Client: The target is acyloxyacyl hydrolase from Gammaproteobacteria, with this sequence: MKLQGFLPVAYLTFTCLLSGLPAAAAELGLHGMALAVGGGDQPDTHDKNELYAAELAFYQHARSPRQQITVFVTAAKLYSSHAQNDALWAYSIVPQISFRLPATQKTNTQLHLLLRALGPSYISHNLLGERKQAQHFSFQAMVGAGVRFGPAYRYELNLAWRHYSNANLLKDNDGWDFPLTVQWVLHF

The starting minibinder is: DDDDDVDIFLFLAVFSGKKVDIYIFVIDVDVVDDDDGVVVVYDIFIFILKTSDGNEYYLVIIPQFEYDPDDDDDLTPTDDVVFYERR

The two are predicted to dock like this:
Amino acid sequence: MKLQGFLPVAYLTFTCLLSGLPAAAAELGLHGMALAVGGGDQPDTHDKNELYAAELAFYQHARSPRQQITVFVTAAKLYSSHAQNDALWAYSIVPQISFRLPATQKTNTQLHLLLRALGPSYISHNLLGERKQAQHFSFQAMVGAGVRFGPAYRYELNLAWRHYSNANLLKDNDGWDFPLTVQWVLHF
Amino acid sequence: DDDDDVDIFLFLAVFSGKKVDIYIFVIDVDVVDDDDGVVVVYDIFIFILKTSDGNEYYLVIIPQFEYDPDDDDDLTPTDDVVFYERR
């Protein structure tokens, strides 16, 4: 099977675009904080995972009326129901893009989709249960949906699938999954 | 080509593991009219699923950009370039 050309281009483009993010003074700074809890089944195993995270948004840029880019610093405790290798810490810097959905003006709420890309992470251990990563390195990813509400839309509640893997850049990559997380965000 | 500038932003999320890899590409195209600075934004979502047995599956979603000038929601122009997006 031949490789698709999009993977090398996407990887290179992602690296270049991250280096090109606008860095005006108003966009850098503490824009919000979040707490997340969640988990679920680890696919292909009998194990269940849990996640508890605290997060700070230190960069925020409105790319358009519908799109917002946020960069988080995150600290997470990850658990597995497996008898061994049952806990570790993960610390990440992760870009997130949100896409506002139309048609919720009657309820004073704003629905959105969200996606976190390849967020470099330090992992305190390279095993979670029997799931192995090659080194003390991983990427955080997340896909989900949520709602902003309240005065100036400063409250946000999200449901998301959170994931850690090395994106197959390193030999051992079992991937860690937290299929349903709930995230509360307070925007300043 | 039509005096417009095009700016392309790519965003990639990867959910990878033993049996299945999922790639989510977002291709975000901004079209800026050089004469009035109007910005039109398009999003293209590409979902790619690869299985360990070598199969690949693709889904492409291009959300419709909907604009209603009588609506006061998030599409209302601001004092910035957005005032001129509706020429």

Consultant: All structures and binding effects discussed here are computed predictions, not experimental measurements.

Client: The first variant changes the binder with I8→F, F15→Q and K19→N. What happens?

Consultant: I8 has no stable partner, F15 lies against target A141, M142, V143, W161 and H163, and K19 forms a salt bridge with target D44. Predicted binding is weaker, and no reliable pose emerges. Putting polar glutamine on a largely hydrophobic patch is a plausible cause, but the three changes cannot be separated. The starting design remains the current lead.

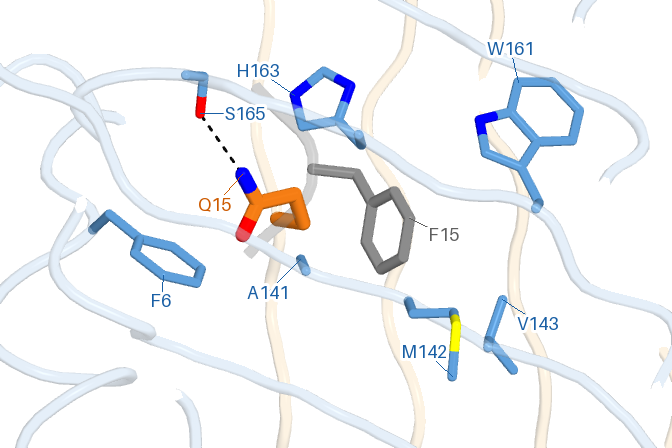
F15→Q near target A141, M142, V143, W161 and H163, with the old side chain gray, the new one orange and target residues blue. Each close-up shows one of several predicted models, with close polar atoms joined by dashes; the text counts only contacts that most of the models share.

Client: What about F9→L alone?

Consultant: Binder F9, in the first strand, rests against target R63 and I69. Predicted affinity is higher, making this the current lead. Leucine keeps both partners and adds target L17 as the pose shifts. A smaller, more flexible hydrophobic side chain may let the strand settle better.

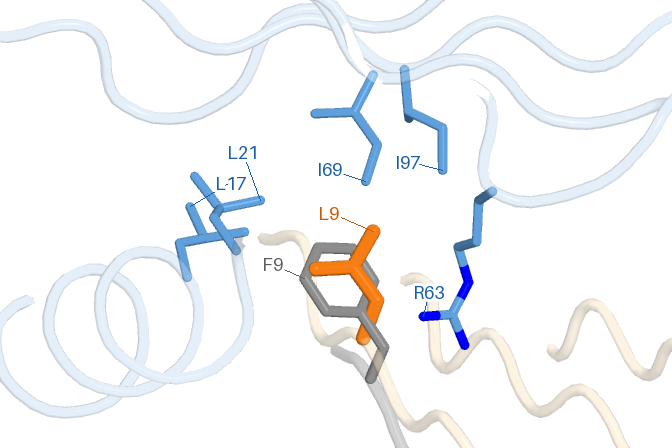
F9→L with target L17, L21, R63, I69 and I97.

Client: And S16→H, at the end of that strand?

Consultant: Binder S16 hydrogen-bonds to target S165 and N173, and through its backbone to H163. Predicted binding is much weaker, so serine stays. The complex cannot be placed with confidence. Probably a histidine ring is too bulky for a spot where a small hydroxyl fits among close polar partners.

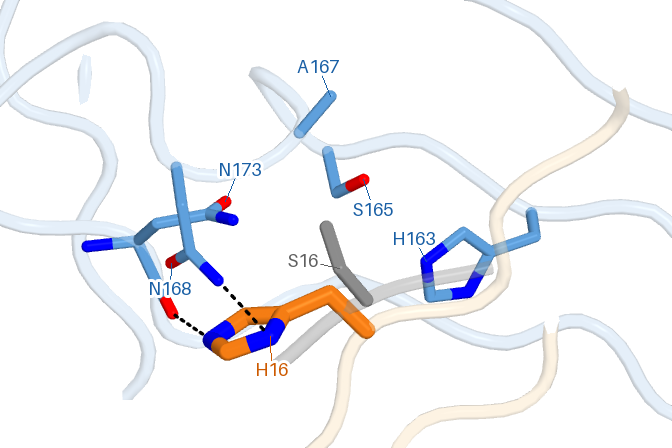
S16→H with target H163, S165, A167, N168 and N173.

Client: How do V20→Y and D28→S fare in the second strand?

Consultant: Binder V20 makes no lasting contact, while D28 has a salt bridge and backbone hydrogen bond to target R63 and a hydrogen bond to Q67. The pair gives stronger predicted binding and joins the current lead. Y20 reaches target P43 and W161 and hydrogen-bonds to D177. S28 loses the salt bridge but hydrogen-bonds to both old partners, and binder D43 pairs with target R66. Tyrosine's new reach is an appealing explanation, though either change could contribute.

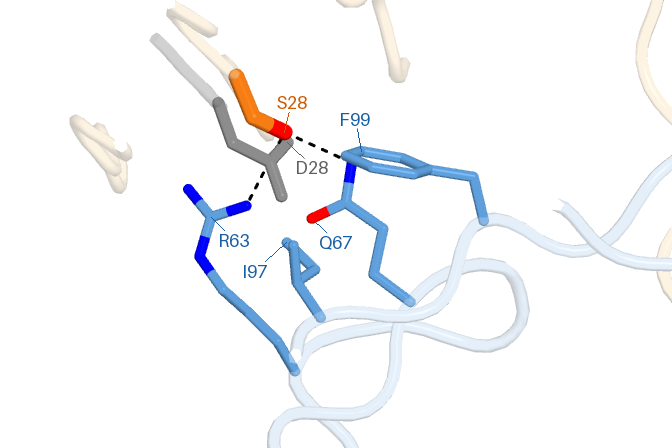
D28→S with target R63, Q67, I97 and F99.

Client: Suppose we combine G17→S, K19→S and D30→V.

Consultant: Binder G17 grazes target N173, D174 and G175, K19 lies against target D44, and D30 forms a salt bridge with target R63. Predicted affinity is higher, and all three are carried forward. S17 still makes only light contact, S19 meets P43 and hydrogen-bonds to D44, and V30 rests against R63 and S64. Binder K18 gains a backbone hydrogen bond with target N173 and a salt bridge with D174, and binder Y20 bonds to target H163, although the D43 bridge to target R66 disappears. The loop around K18 may be better seated, but no single change can claim the gain.

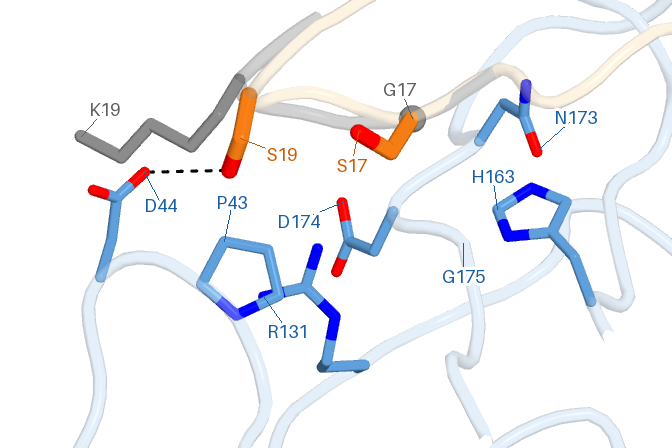
K19→S and G17→S with target P43, D44, R131, N173, D174 and G175.

Client: What does L75→E do?

Consultant: L75 sits in a binder loop against target R66. Predicted binding is essentially unchanged, so leucine stays. Glutamate finds no lasting partner, despite its charge being opposite to arginine's. The leucine contact appears to be worth little.

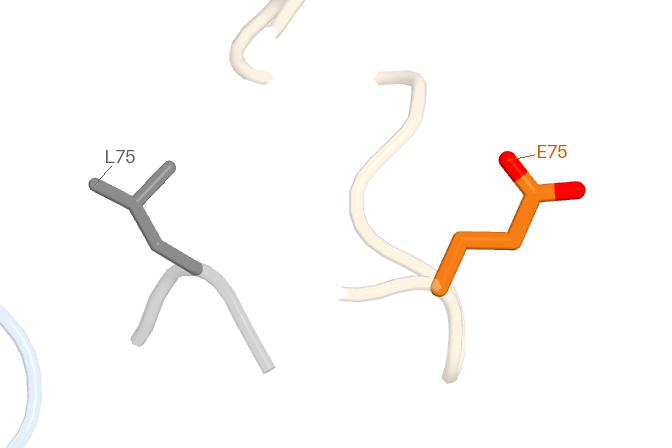
L75→E, with the old binder overlaid on the new pose and no target residue close enough to draw.

Client: And its neighbor, D74→F?

Consultant: In the current lead, binder D74 has no persistent target contact. Predicted affinity stays about level, and the change is not kept. Phenylalanine has none either, so its ring presumably finds no surface to bury against.

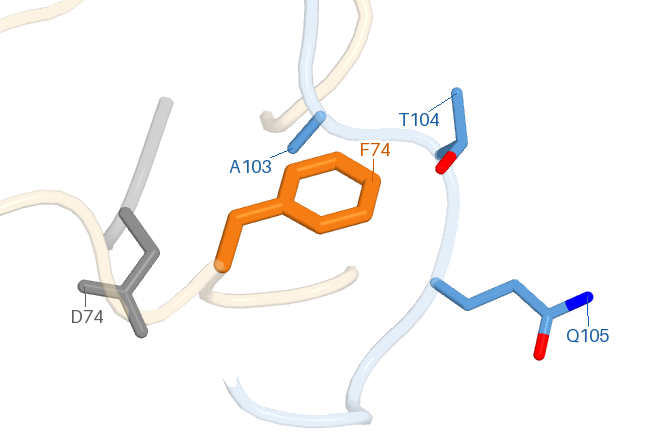
D74→F near target A103, T104 and Q105, with the old binder overlaid on the new pose.

Client: What about D43→Q in the third strand?

Consultant: Binder D43 hydrogen-bonds to target Q67. There is no real change in predicted binding, and aspartate remains. Glutamine keeps that bond, while binder Y20 loses touch with target P43. A neutral polar group seems to serve as well as a charged one here.

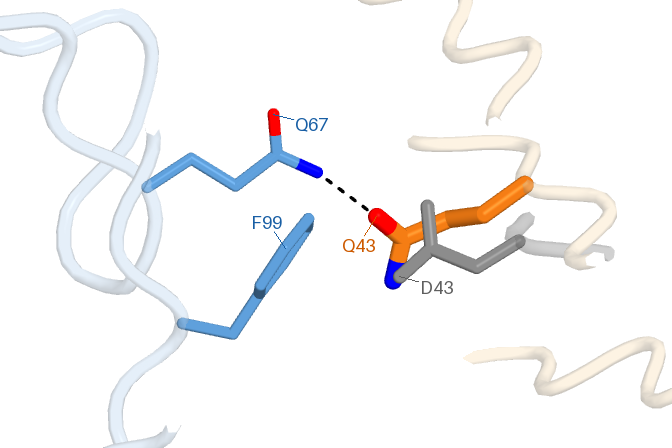
D43→Q with target Q67 and F99.

Client: How about S19→T with F83→Y?

Consultant: Binder S19 touches target P43 and hydrogen-bonds to D44, while F83 has no regular partner. Predicted affinity is about the same, so neither is adopted. T19 leans on D44 without the hydrogen bond, and Y83 stays unengaged. That bond may therefore be dispensable.

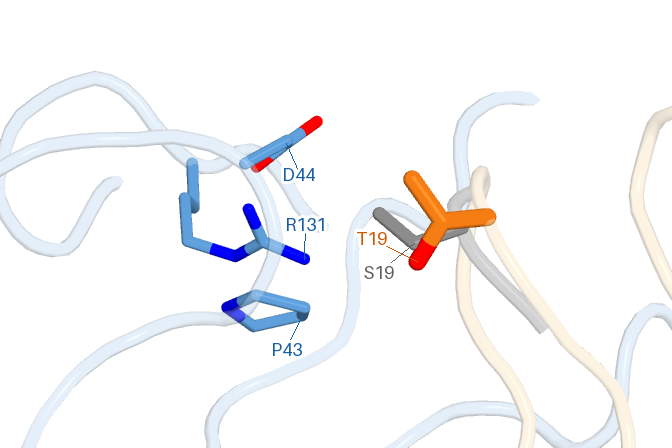
S19→T with target P43, D44 and R131.

Client: What comes of V41→I and P77→M?

Consultant: Binder V41 only brushes target S64 and Q67, and P77 brushes target A103. Predicted binding is stronger, and this becomes the current lead. I41 sits against S64 and R66, while M77 just skims P102. Binder D43 regains its bridge to target R66 and meets F99, and binder D74 pairs with target R100, though Y20 leaves target P43. Isoleucine's extra carbon may fill a gap, but replacing proline could also reposition the neighboring loop.

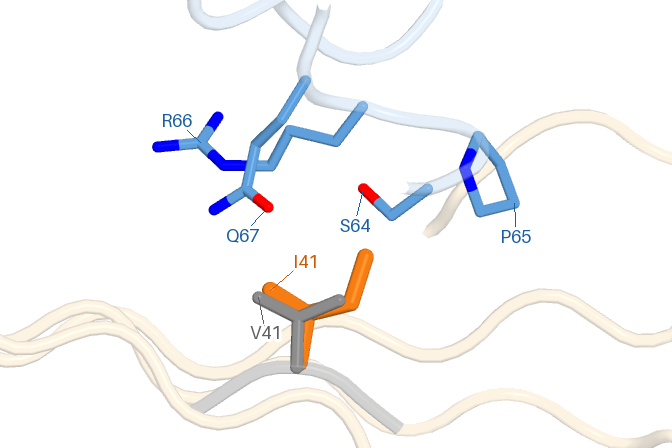
V41→I with target S64, P65, R66 and Q67.

Client: And the aromatic pair L12→F and V29→Y?

Consultant: Binder L12 lies against target L118, and V29 makes glancing contact with target R63. Predicted affinity hardly moves, leaving the current lead in place. Both rings keep the same partners. Binder L75 picks up target R100 and P102, while binder I24 loses target V143. The added bulk seems tolerated without finding new surface.

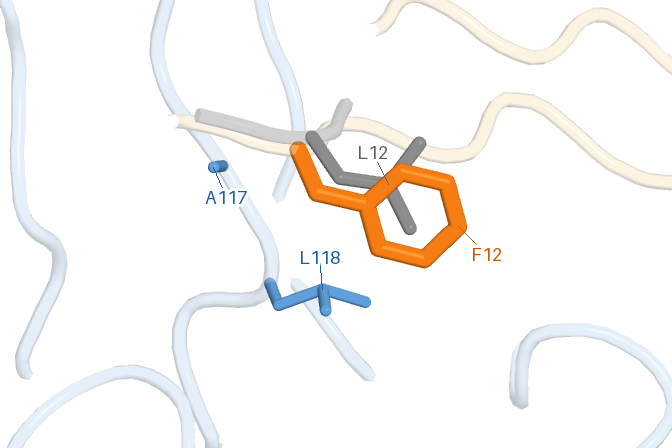
L12→F with target A117 and L118.

Client: What of I8→V and V60→I?

Consultant: Binder I8 skims target R63, and V60, in the fourth strand, has no stable target contact. Predicted binding is comparable, and neither is retained. The replacements behave like the originals, as one might expect of conservative swaps outside the main contacts.

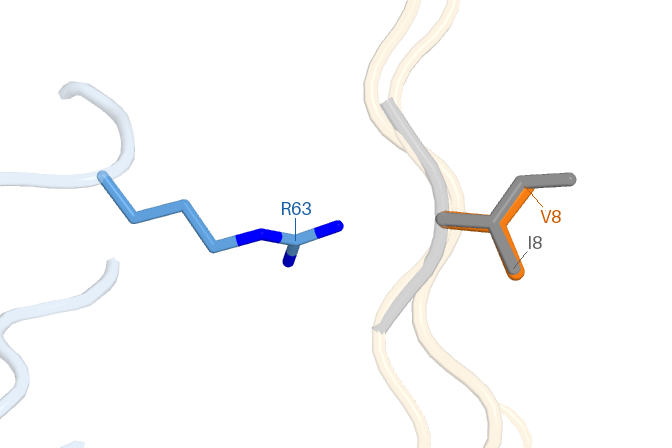
I8→V with target R63.

Client: Does combining D4→V and E66→I matter?

Consultant: Neither binder residue, D4 in a loop or E66 in the fourth strand, holds on to the target. The variant has similar predicted affinity and is set aside. Both replacements also lack partners, so trading acids for hydrophobic residues here apparently adds nothing to the interface.

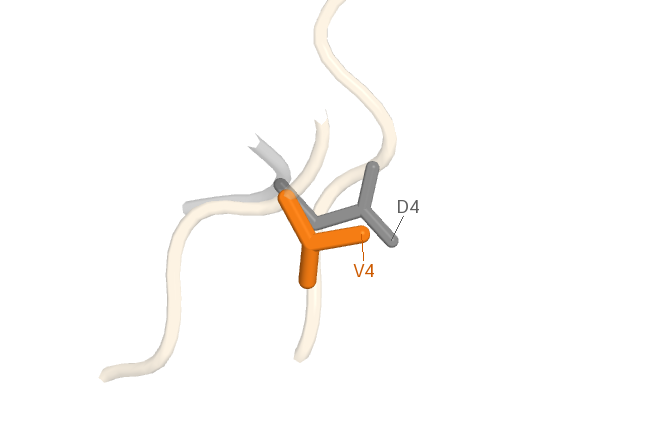
D4→V, with no target residue close enough to draw.

Client: What happens with K18→S, D34→K and E85→R?

Consultant: Binder K18 makes backbone hydrogen bonds with target N173 and D174 and a salt bridge with D174, but sits near the like-charged R131. Binder D34 and E85 have no steady partners. Predicted binding is about equal, so the current lead stands. S18 keeps the N173 backbone bond and hydrogen-bonds to D174, while K34 and R85 remain unengaged. Relief from repulsion may offset the lost salt bridge.

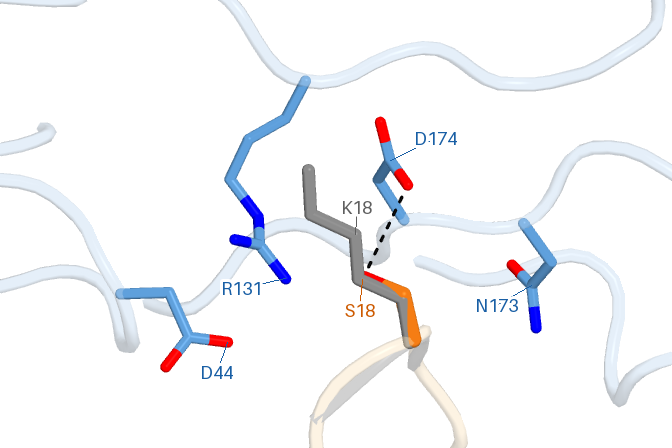
K18→S with target D44, R131, N173 and D174.

Client: And K18→S with V39→L and F65→Y instead?

Consultant: Binder K18 has those same contacts, V39 grazes target P65, and F65 rests against target R66 and P102. Predicted affinity is lower, and the changes are dropped. S18 keeps the N173 backbone bond but now lacks a bond to D174. L39 meets P65 more fully, Y65 adds a hydrogen bond to R66, and binder I41 loses target S64. Since K18→S was tolerated in other company, the larger residues may disturb the fit around I41, though the contacts do not settle it.

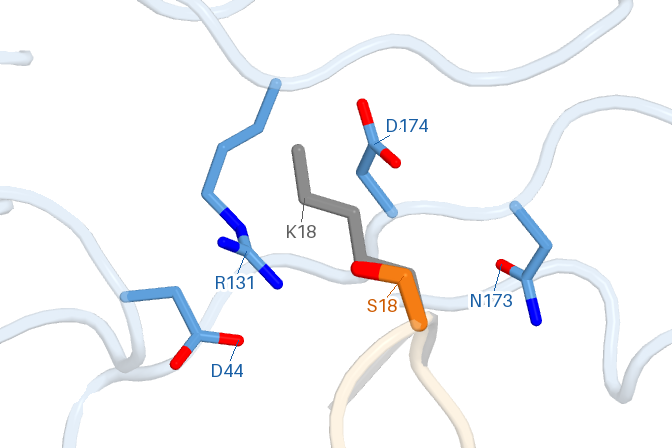
K18→S in this combination, with target D44, R131, N173 and D174.

Client: How does Y20→S with L75→K turn out?

Consultant: Binder Y20 lies against target W161 and H163 and hydrogen-bonds to H163 and D177, while L75 touches target R66. Predicted binding is weaker, so both originals stay. Neither replacement has a stable contact. Binder S19 loses target P43, and the salt bridge to target R66 passes from binder D43 to D74. Because L75→E made little difference, losing tyrosine is the likelier cause, although lysine near arginine could also hurt.

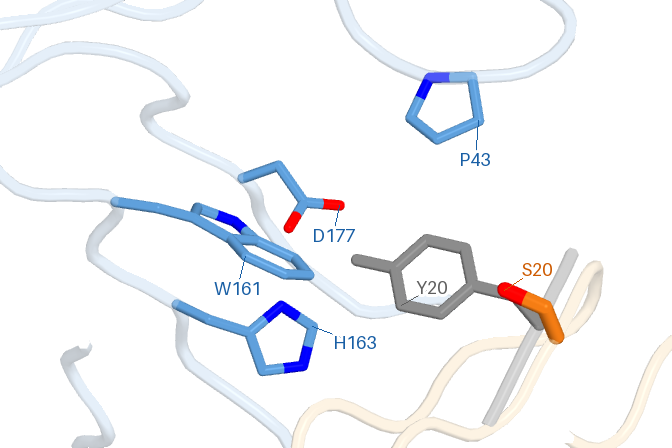
Y20→S with target P43, W161, H163 and D177.

Client: Which design is best overall?

Consultant: The one carrying F9→L, G17→S, K19→S, V20→Y, D28→S, D30→V, V41→I and P77→M. Its predicted affinity is much higher than the starting design's, and its interface is modelled with confidence. Its sequence is: DDDDDVDILLFLAVFSSKSYDIYIFVISVVVVDDDDGVVVIYDIFIFILKTSDGNEYYLVIIPQFEYDPDDDDDLTMTDDVVFYERR

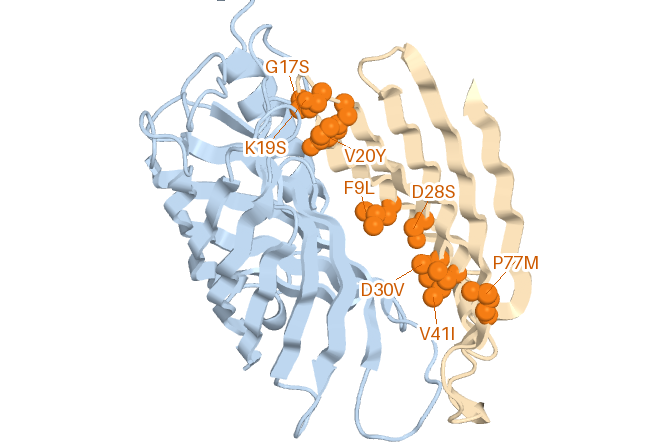
The whole final complex, target pale blue and binder pale orange, with side chains that differ from the start as orange spheres.

Client: So what does this target want from a binder?

Consultant: The predictions favor hydrophobic side chains along the first strand. Binder F11 covers target P95 to I97 and L115 to A117, residues 12 to 14 meet L115, A117, L118 and A167, and F15 covers A141 to V143, W161 and H163. Binder I22, I24, V26 and F45 extend that surface across target W161, L115 and F99, although most of these positions were never varied. Leucine is favored over phenylalanine at binder position 9.

At one edge, the predictions favor a small hydrogen-bonding serine at binder 16, and probably tyrosine at 20, whose ring and hydroxyl suit target W161, H163 and D177. At the other, around target R63 to Q67, they favor a mix of polar binder S28 and D43 with branched V30 and I41, mostly on the evidence of combined changes.

They argue most clearly against histidine, and probably similar bulk, at binder 16. More tentatively, avoid making F15 polar, shrinking Y20, or enlarging 39 and 65 together. Adding charge or hydrophobic bulk where it finds no partner brings no predicted gain.